# Nanobody variants against the small nuclear ribonucleoprotein RUXX

The target was the small nuclear ribonucleoprotein RUXX from Nitrososphaerota.

Target sequence: MSQTTAAKRPLTTLQKNVKKTVIVRLKNEVEYKGKMKNVDSYMNLIMTEAEELVNGKIVGKFARAILRGNNVLFIKLEDEI

Starting nanobody, numbered sequentially along the chain: QVQLVESGGGVVQPGRSLRLSCAASGFTFSLNAMGWYRQAPGKQRELVASISFSGSSTNYADSVKGRFTISRDNSKNTMYLQMNSLKPEDTAVYYCATLLFLGLYGDTYWGQGTQVTVSS

A model of the two together, with the target as the first chain:
Amino acid sequence: MSQTTAAKRPLTTLQKNVKKTVIVRLKNEVEYKGKMKNVDSYMNLIMTEAEELVNGKIVGKFARAILRGNNVLFIKLEDEI
Amino acid sequence: QVQLVESGGGVVQPGRSLRLSCAASGFTFSLNAMGWYRQAPGKQRELVASISFSGSSTNYADSVKGRFTISRDNSKNTMYLQMNSLKPEDTAVYYCATLLFLGLYGDTYWGQGTQVTVSS
């Protein structure tokens, strides 16, 4: 079993994982951890129970966060290896 | 620089136990799921166990369920594999691994491996 590339992540794969906990990393290196409520074709997403992380430390908590797709570096599922 | 360093392998008799460790650096360990894979001579590398980044979810190959336990300590950037009731079929090089993203796409990063040999 060789893992050459974990995933090219089409929108439909992300949409199948709505309600799961994800890590979203922004281009400015801030990360958000929370449940992905919705994601669109531009990678705009709504997160609930979101924690804002800087250098691995929680610096903010939000019941709901709206992240603009043009700022998103990646979206990673909690159990994705 | 990403590093995954396995330790704890060795030669043991059937029925004995070993605990493997994977020390991780160069990425945010607490935000990445981790896995143990193994590769026996002449066989393909197979997933043995995986653990979510919080530790709340684990998964095991059928061949090791009930005998192996994966765990992690995010304060130490270390993942473990407790291997009980070892069998000759468990003989393999064991690798820790993680999926890391460098943009929209990710790659799996591997350690160098640690040999586990179960023989009388």

All structures and outcomes below came from computational prediction, and none was measured in a laboratory.

## 1. L31→K

The mutation L31→K, in the binder's CDR1, was expected to hurt. Neither the starting design nor this variant could be placed reliably on the target, so contacts offered no explanation.

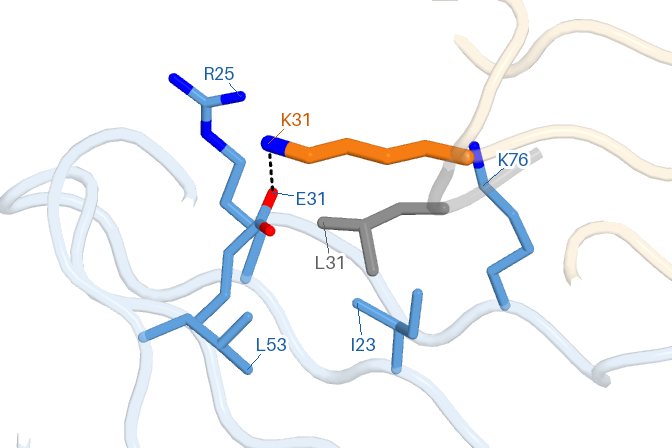
L31→K near target I23, E31 and K76, with the old side chain gray, the new one orange and target residues blue. Only one of the repeated predictions is pictured each time, with dashes for its possible hydrogen bonds; some don't hold up in repeat predictions, and the text doesn't count them.

## 2. F53→G and L99→I

Combining F53→G in CDR2 with L99→I in CDR3 gave a variant predicted to bind worse. Its placement was again uncertain, and the mutations' effects could not be separated. The starting design remained the running best.

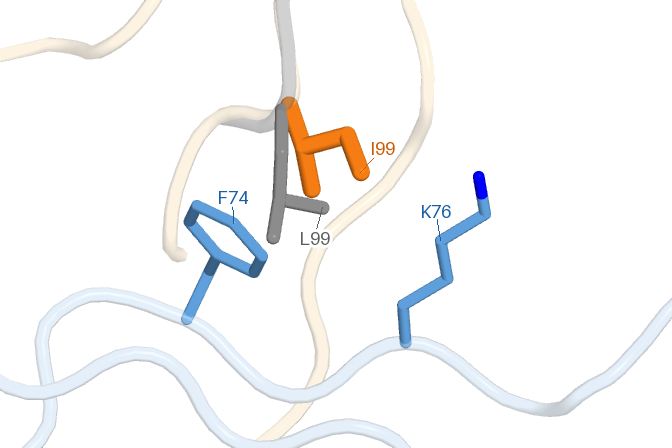
L99→I near target F74 and K76, with the old binder superimposed on the new pose.

## 3. G106→R

With G106→R in CDR3, the nanobody was expected to be a stronger binder and became the running best. It now had a credible pose, in which the arginine formed a salt bridge with target E80. That attraction apparently outweighed any repulsion from the nearby positive charge of target R9.

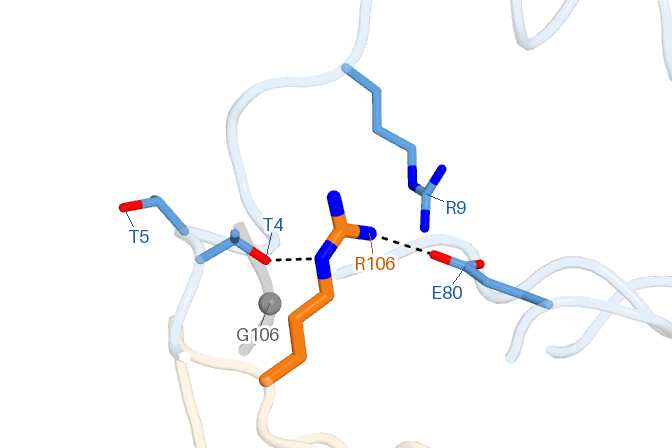
G106→R with target T4, T5, R9 and E80.

## 4. R106→H

The R106→H variant was predicted to bind far worse. The pose containing the salt bridge to target E80 gave way to an uncertain one. Histidine is shorter than arginine and mostly uncharged at neutral pH, so it probably could not sustain that pairing.

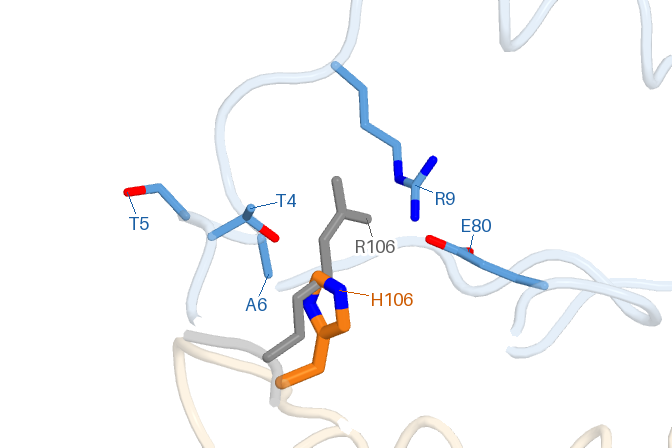
R106→H overlaid on the earlier pose, near target T4, R9 and E80.

## 5. M34→W

In CDR1, M34→W was expected to hurt badly. The methionine had only grazed target I81, and the variant had no dependable placement. Losing so slight a contact hardly explained the result; the bulky indole may instead have disturbed the nanobody's own packing.

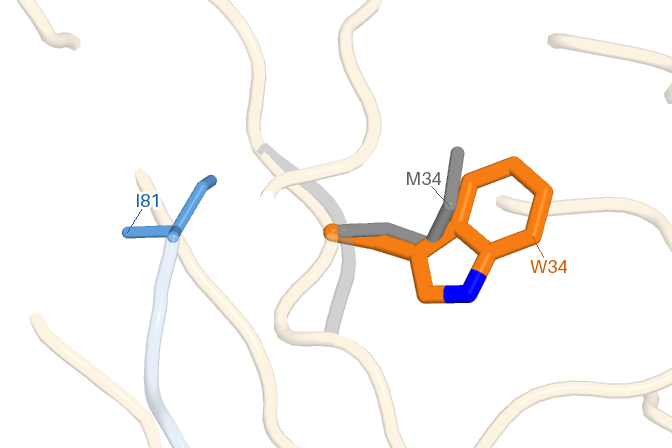
M34→W overlaid on the earlier pose, beside target I81.

## 6. S57→H and T108→S

Together, S57→H in CDR2 and T108→S in CDR3 were expected to make a much weaker binder. The original residues had lightly touched target D79 and S2, respectively, whereas the variant's pose was unresolved. Neither mutation could be blamed individually.

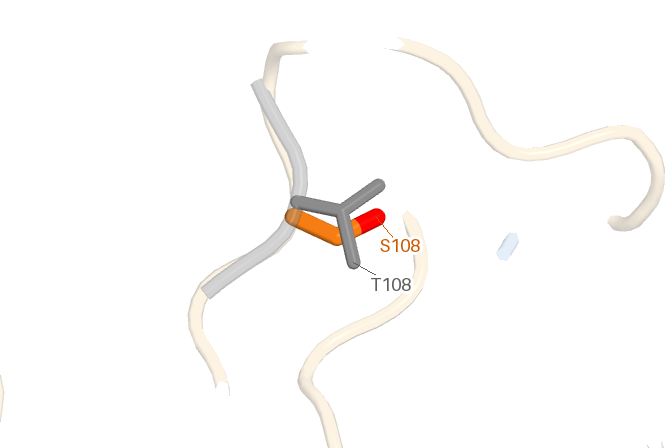
T108→S overlaid on the earlier pose, with no target residue close enough to draw.

## 7. Y105→V

Predicted binding was essentially unchanged by Y105→V in CDR3. The tyrosine had rested against target T4, while valine made no consistent contact, suggesting that this packing contributed little. The G106→R variant remained the running best.

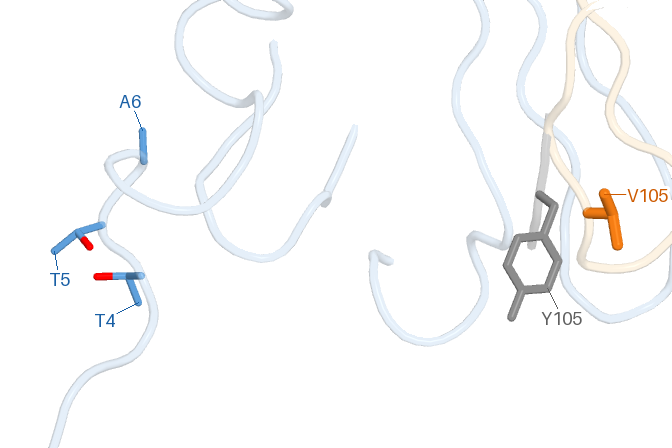
Y105→V with target T4, T5 and A6.

## 8. S52→G

The CDR2 mutation S52→G was expected to help greatly and was carried forward. Serine had packed against target E78 and D79, which glycine only brushed. The gains appeared in neighbouring residues: binder F53 and S54 formed backbone hydrogen bonds to target E78, and binder S57 bonded to target D79, although binder S56 lost its hydrogen bond to target E78. Glycine's small size and flexibility probably let the loop settle against this acidic stretch.

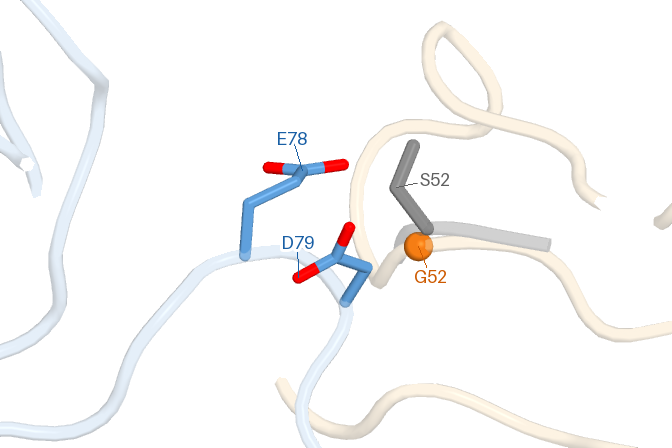
S52→G with target E78 and D79.

## 9. S56→N

Further along CDR2, S56→N was expected neither to help nor to hurt, and was not kept. Both side chains made only glancing contact with target E78, consistent with a peripheral position.

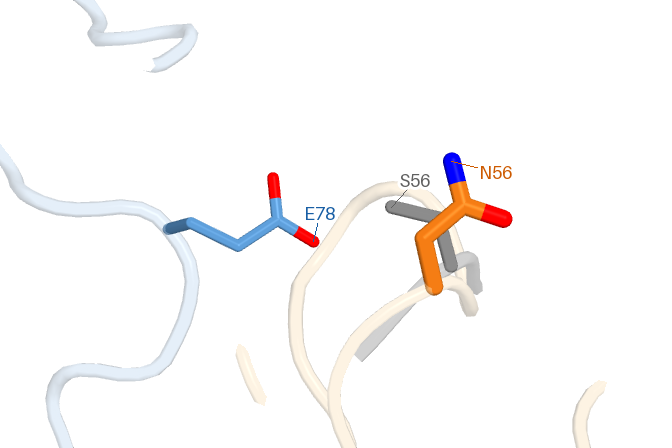
S56→N beside target E78.

## 10. L31→N

The L31→N variant was predicted to bind about as well as the running best. Asparagine retained leucine's packing against target I23 and its backbone hydrogen bond to target K76. Both the asparagine and the backbone of binder S30 gained hydrogen bonds to target K33, but these may only have repaid the cost of removing water from polar groups. Leucine stayed.

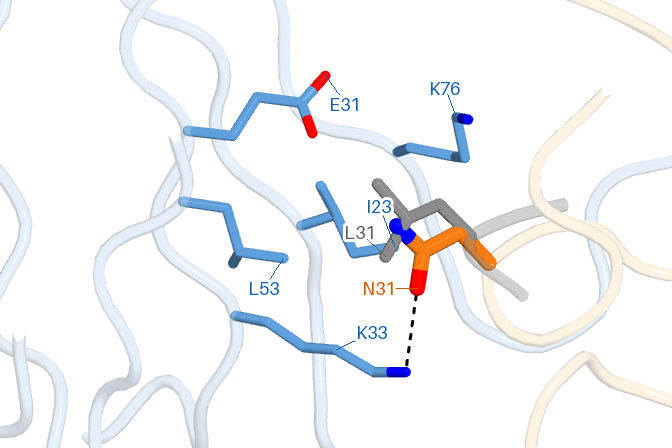
L31→N with target I23, K33 and K76.

## 11. G52→R

Introducing G52→R was expected to give a far weaker binder. Glycine had skimmed target E78 and D79, and with arginine the complex could not be modelled confidently. Although these acidic residues might attract a positive charge, there was probably too little room for the long side chain.

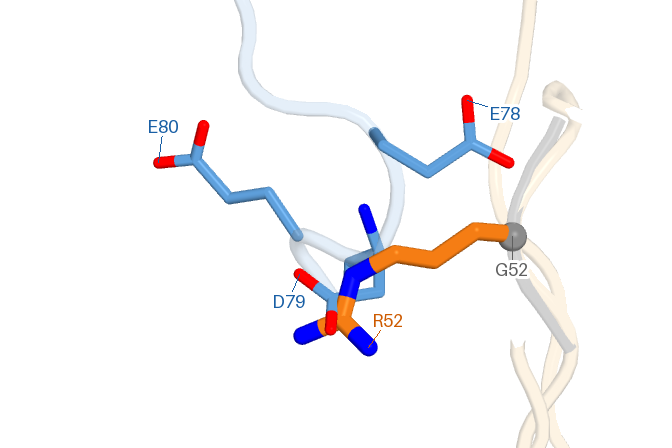
G52→R overlaid on the earlier pose, near target E78, D79 and E80.

## 12. F101→V

With F101→V in CDR3, the nanobody was predicted to bind worse. Phenylalanine had lain against target F74, K76 and E80, of which valine reached only F74. Binder L104 also lost its packing with target L73. The short, branched side chain evidently covered less of this surface than the ring.

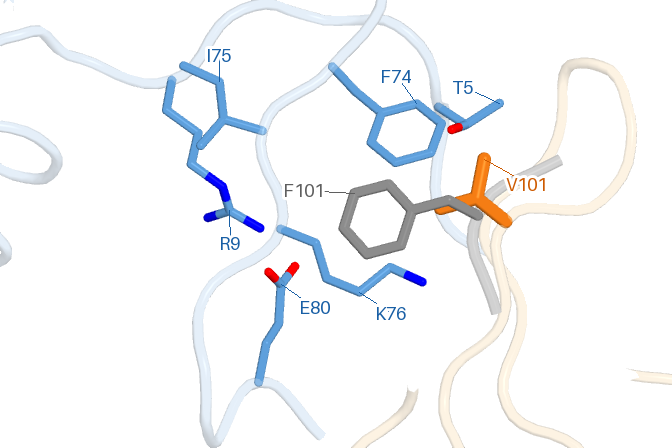
F101→V with target F74, K76 and E80.

## 13. M34→L and F101→M

The pair M34→L and F101→M was expected to hurt. Leucine preserved the marginal contact with target I81, but methionine at 101, like valine, retained only target F74. Backbone hydrogen bonds from binder L104 and R106 to target A6 and T4 disappeared, as did packing between binder Y105 and target T5. Loss of the ring was a plausible cause, although an effect of M34→L could not be excluded.

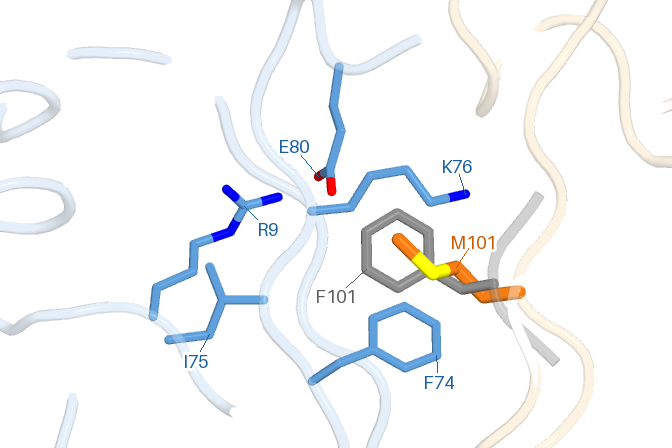
F101→M with target F74, K76 and E80.

## 14. L31→A and F53→D

A variant carrying L31→A and F53→D was predicted to bind much worse, and its pose was indeterminate. Leucine had contacted target I23, while phenylalanine had spanned target T21, V22, I23, K33, L77 and E78. Both mutations removed nonpolar surface, and aspartate may also have repelled target E78, but their shares of the loss were unknown.

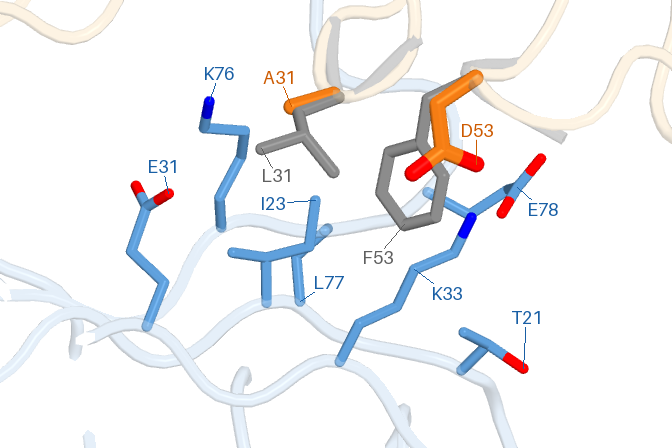
L31→A and F53→D overlaid on the earlier pose, near target I23, K33, K76 and E78.

## 15. G103→P

In CDR3, G103→P made little difference to predicted binding and was not adopted. Faint contacts shifted from target L73 and F74 to T5 and L73. Binder L102, L104 and Y105 gained backbone hydrogen bonds to target T5. Meanwhile, binder L104 lost its bond to target A6 and its packing with target L73, and binder L99 left target E80. The gains and losses seemingly cancelled.

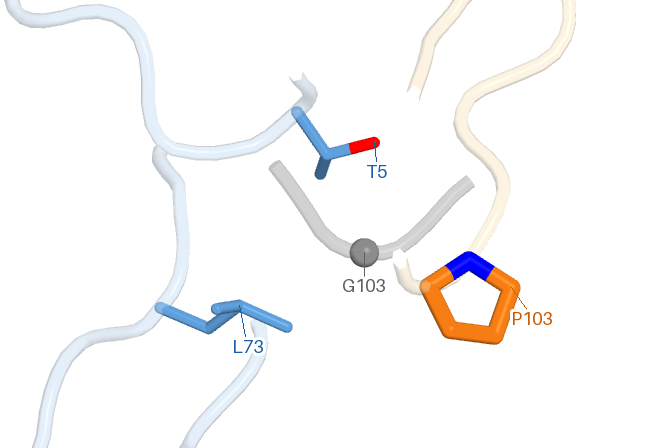
G103→P with target T5 and L73.

## 16. F53→V

The F53→V variant was expected to be a much weaker binder. Valine kept contact with target I23 and E78, including a backbone-to-backbone hydrogen bond with the latter, but no longer packed against target T21, V22, K33 or L77. Hydrophobicity alone therefore seemed insufficient without the reach of the aromatic ring.

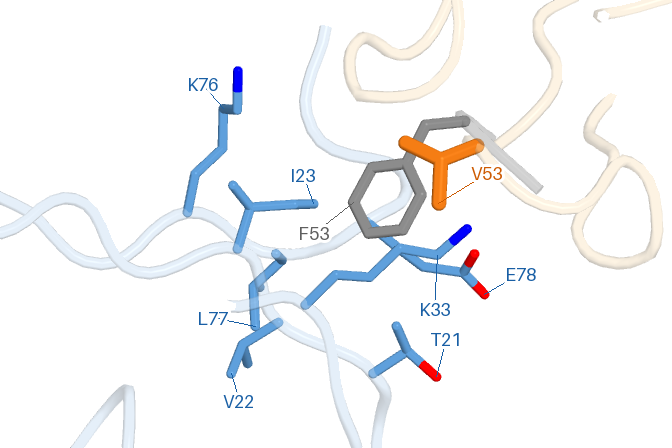
F53→V with target T21, V22, I23, K33, L77 and E78.

## 17. L104→F

The CDR3 mutation L104→F left predicted binding roughly level and was not retained. Phenylalanine preserved the packing with target L73 and the backbone hydrogen bond with target A6, and added a backbone bond with target T5. The larger side chain found no new packing partner.

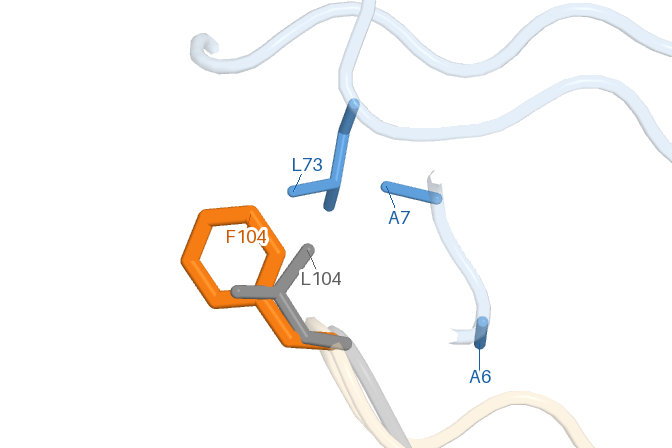
L104→F with target A6, A7 and L73.

## 18. L31→W and L104→H

With L31→W and L104→H, the nanobody was predicted to bind better and became the running best. Tryptophan kept the contacts with target I23 and K76 and extended across target strand residues E31, Y32, K33, E51, L53 and I58, a surface plausibly suited to its broad ring. Histidine stayed against target L73 and lost the bond to target A6, but packed against target K27 and hydrogen-bonded to its backbone.

Elsewhere, binder T28, S30 and F101 gained contacts with target L53, K33 and R25, respectively, while binder L99 and F101 lost their packing with target E80. Neither mutation was tested alone, so neither could be given the credit.

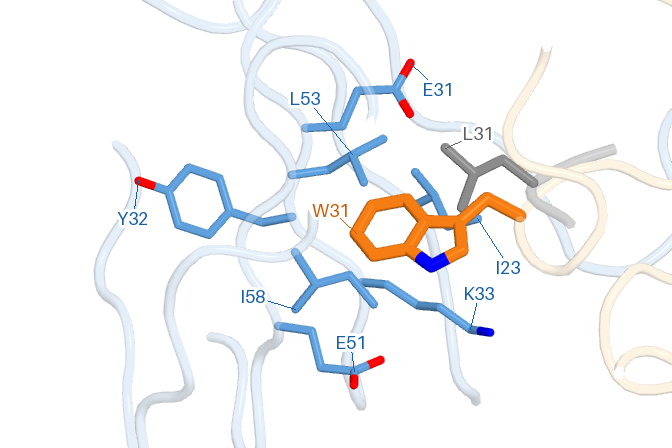
L31→W with target I23, E31, Y32, K33, E51, L53 and I58.

## Final design and target preferences

The best design overall combined L31→W, S52→G, L104→H and G106→R. Its interface was modelled confidently, and it was predicted to bind far better than the start.

Final sequence: QVQLVESGGGVVQPGRSLRLSCAASGFTFSWNAMGWYRQAPGKQRELVASIGFSGSSTNYADSVKGRFTISRDNSKNTMYLQMNSLKPEDTAVYYCATLLFLGHYRDTYWGQGTQVTVSS

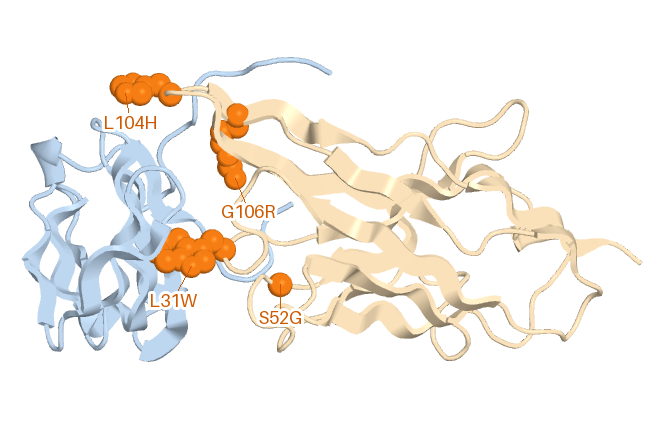
The final complex, with the target pale blue, the binder pale orange and side chains differing from the start as orange spheres.

The predictions favored aromatic side chains at binder positions 53 and 101, against target I23 and F74 and their surroundings. They also favored glycine at binder position 52, where CDR2 met target E78 and D79, and arginine at binder position 106, opposite target E80. Binder W31 and H104 were favored as a pair. The single substitutions at binder positions 56, 103, 104 and 105 mattered little, and extra hydrogen bonds did not guarantee a gain.

The changes to avoid, according to these predictions, were replacing binder F53 or F101 with smaller nonaromatic residues, putting bulky side chains at binder positions 34 or 52, and giving up the long, positively charged side chain at 106.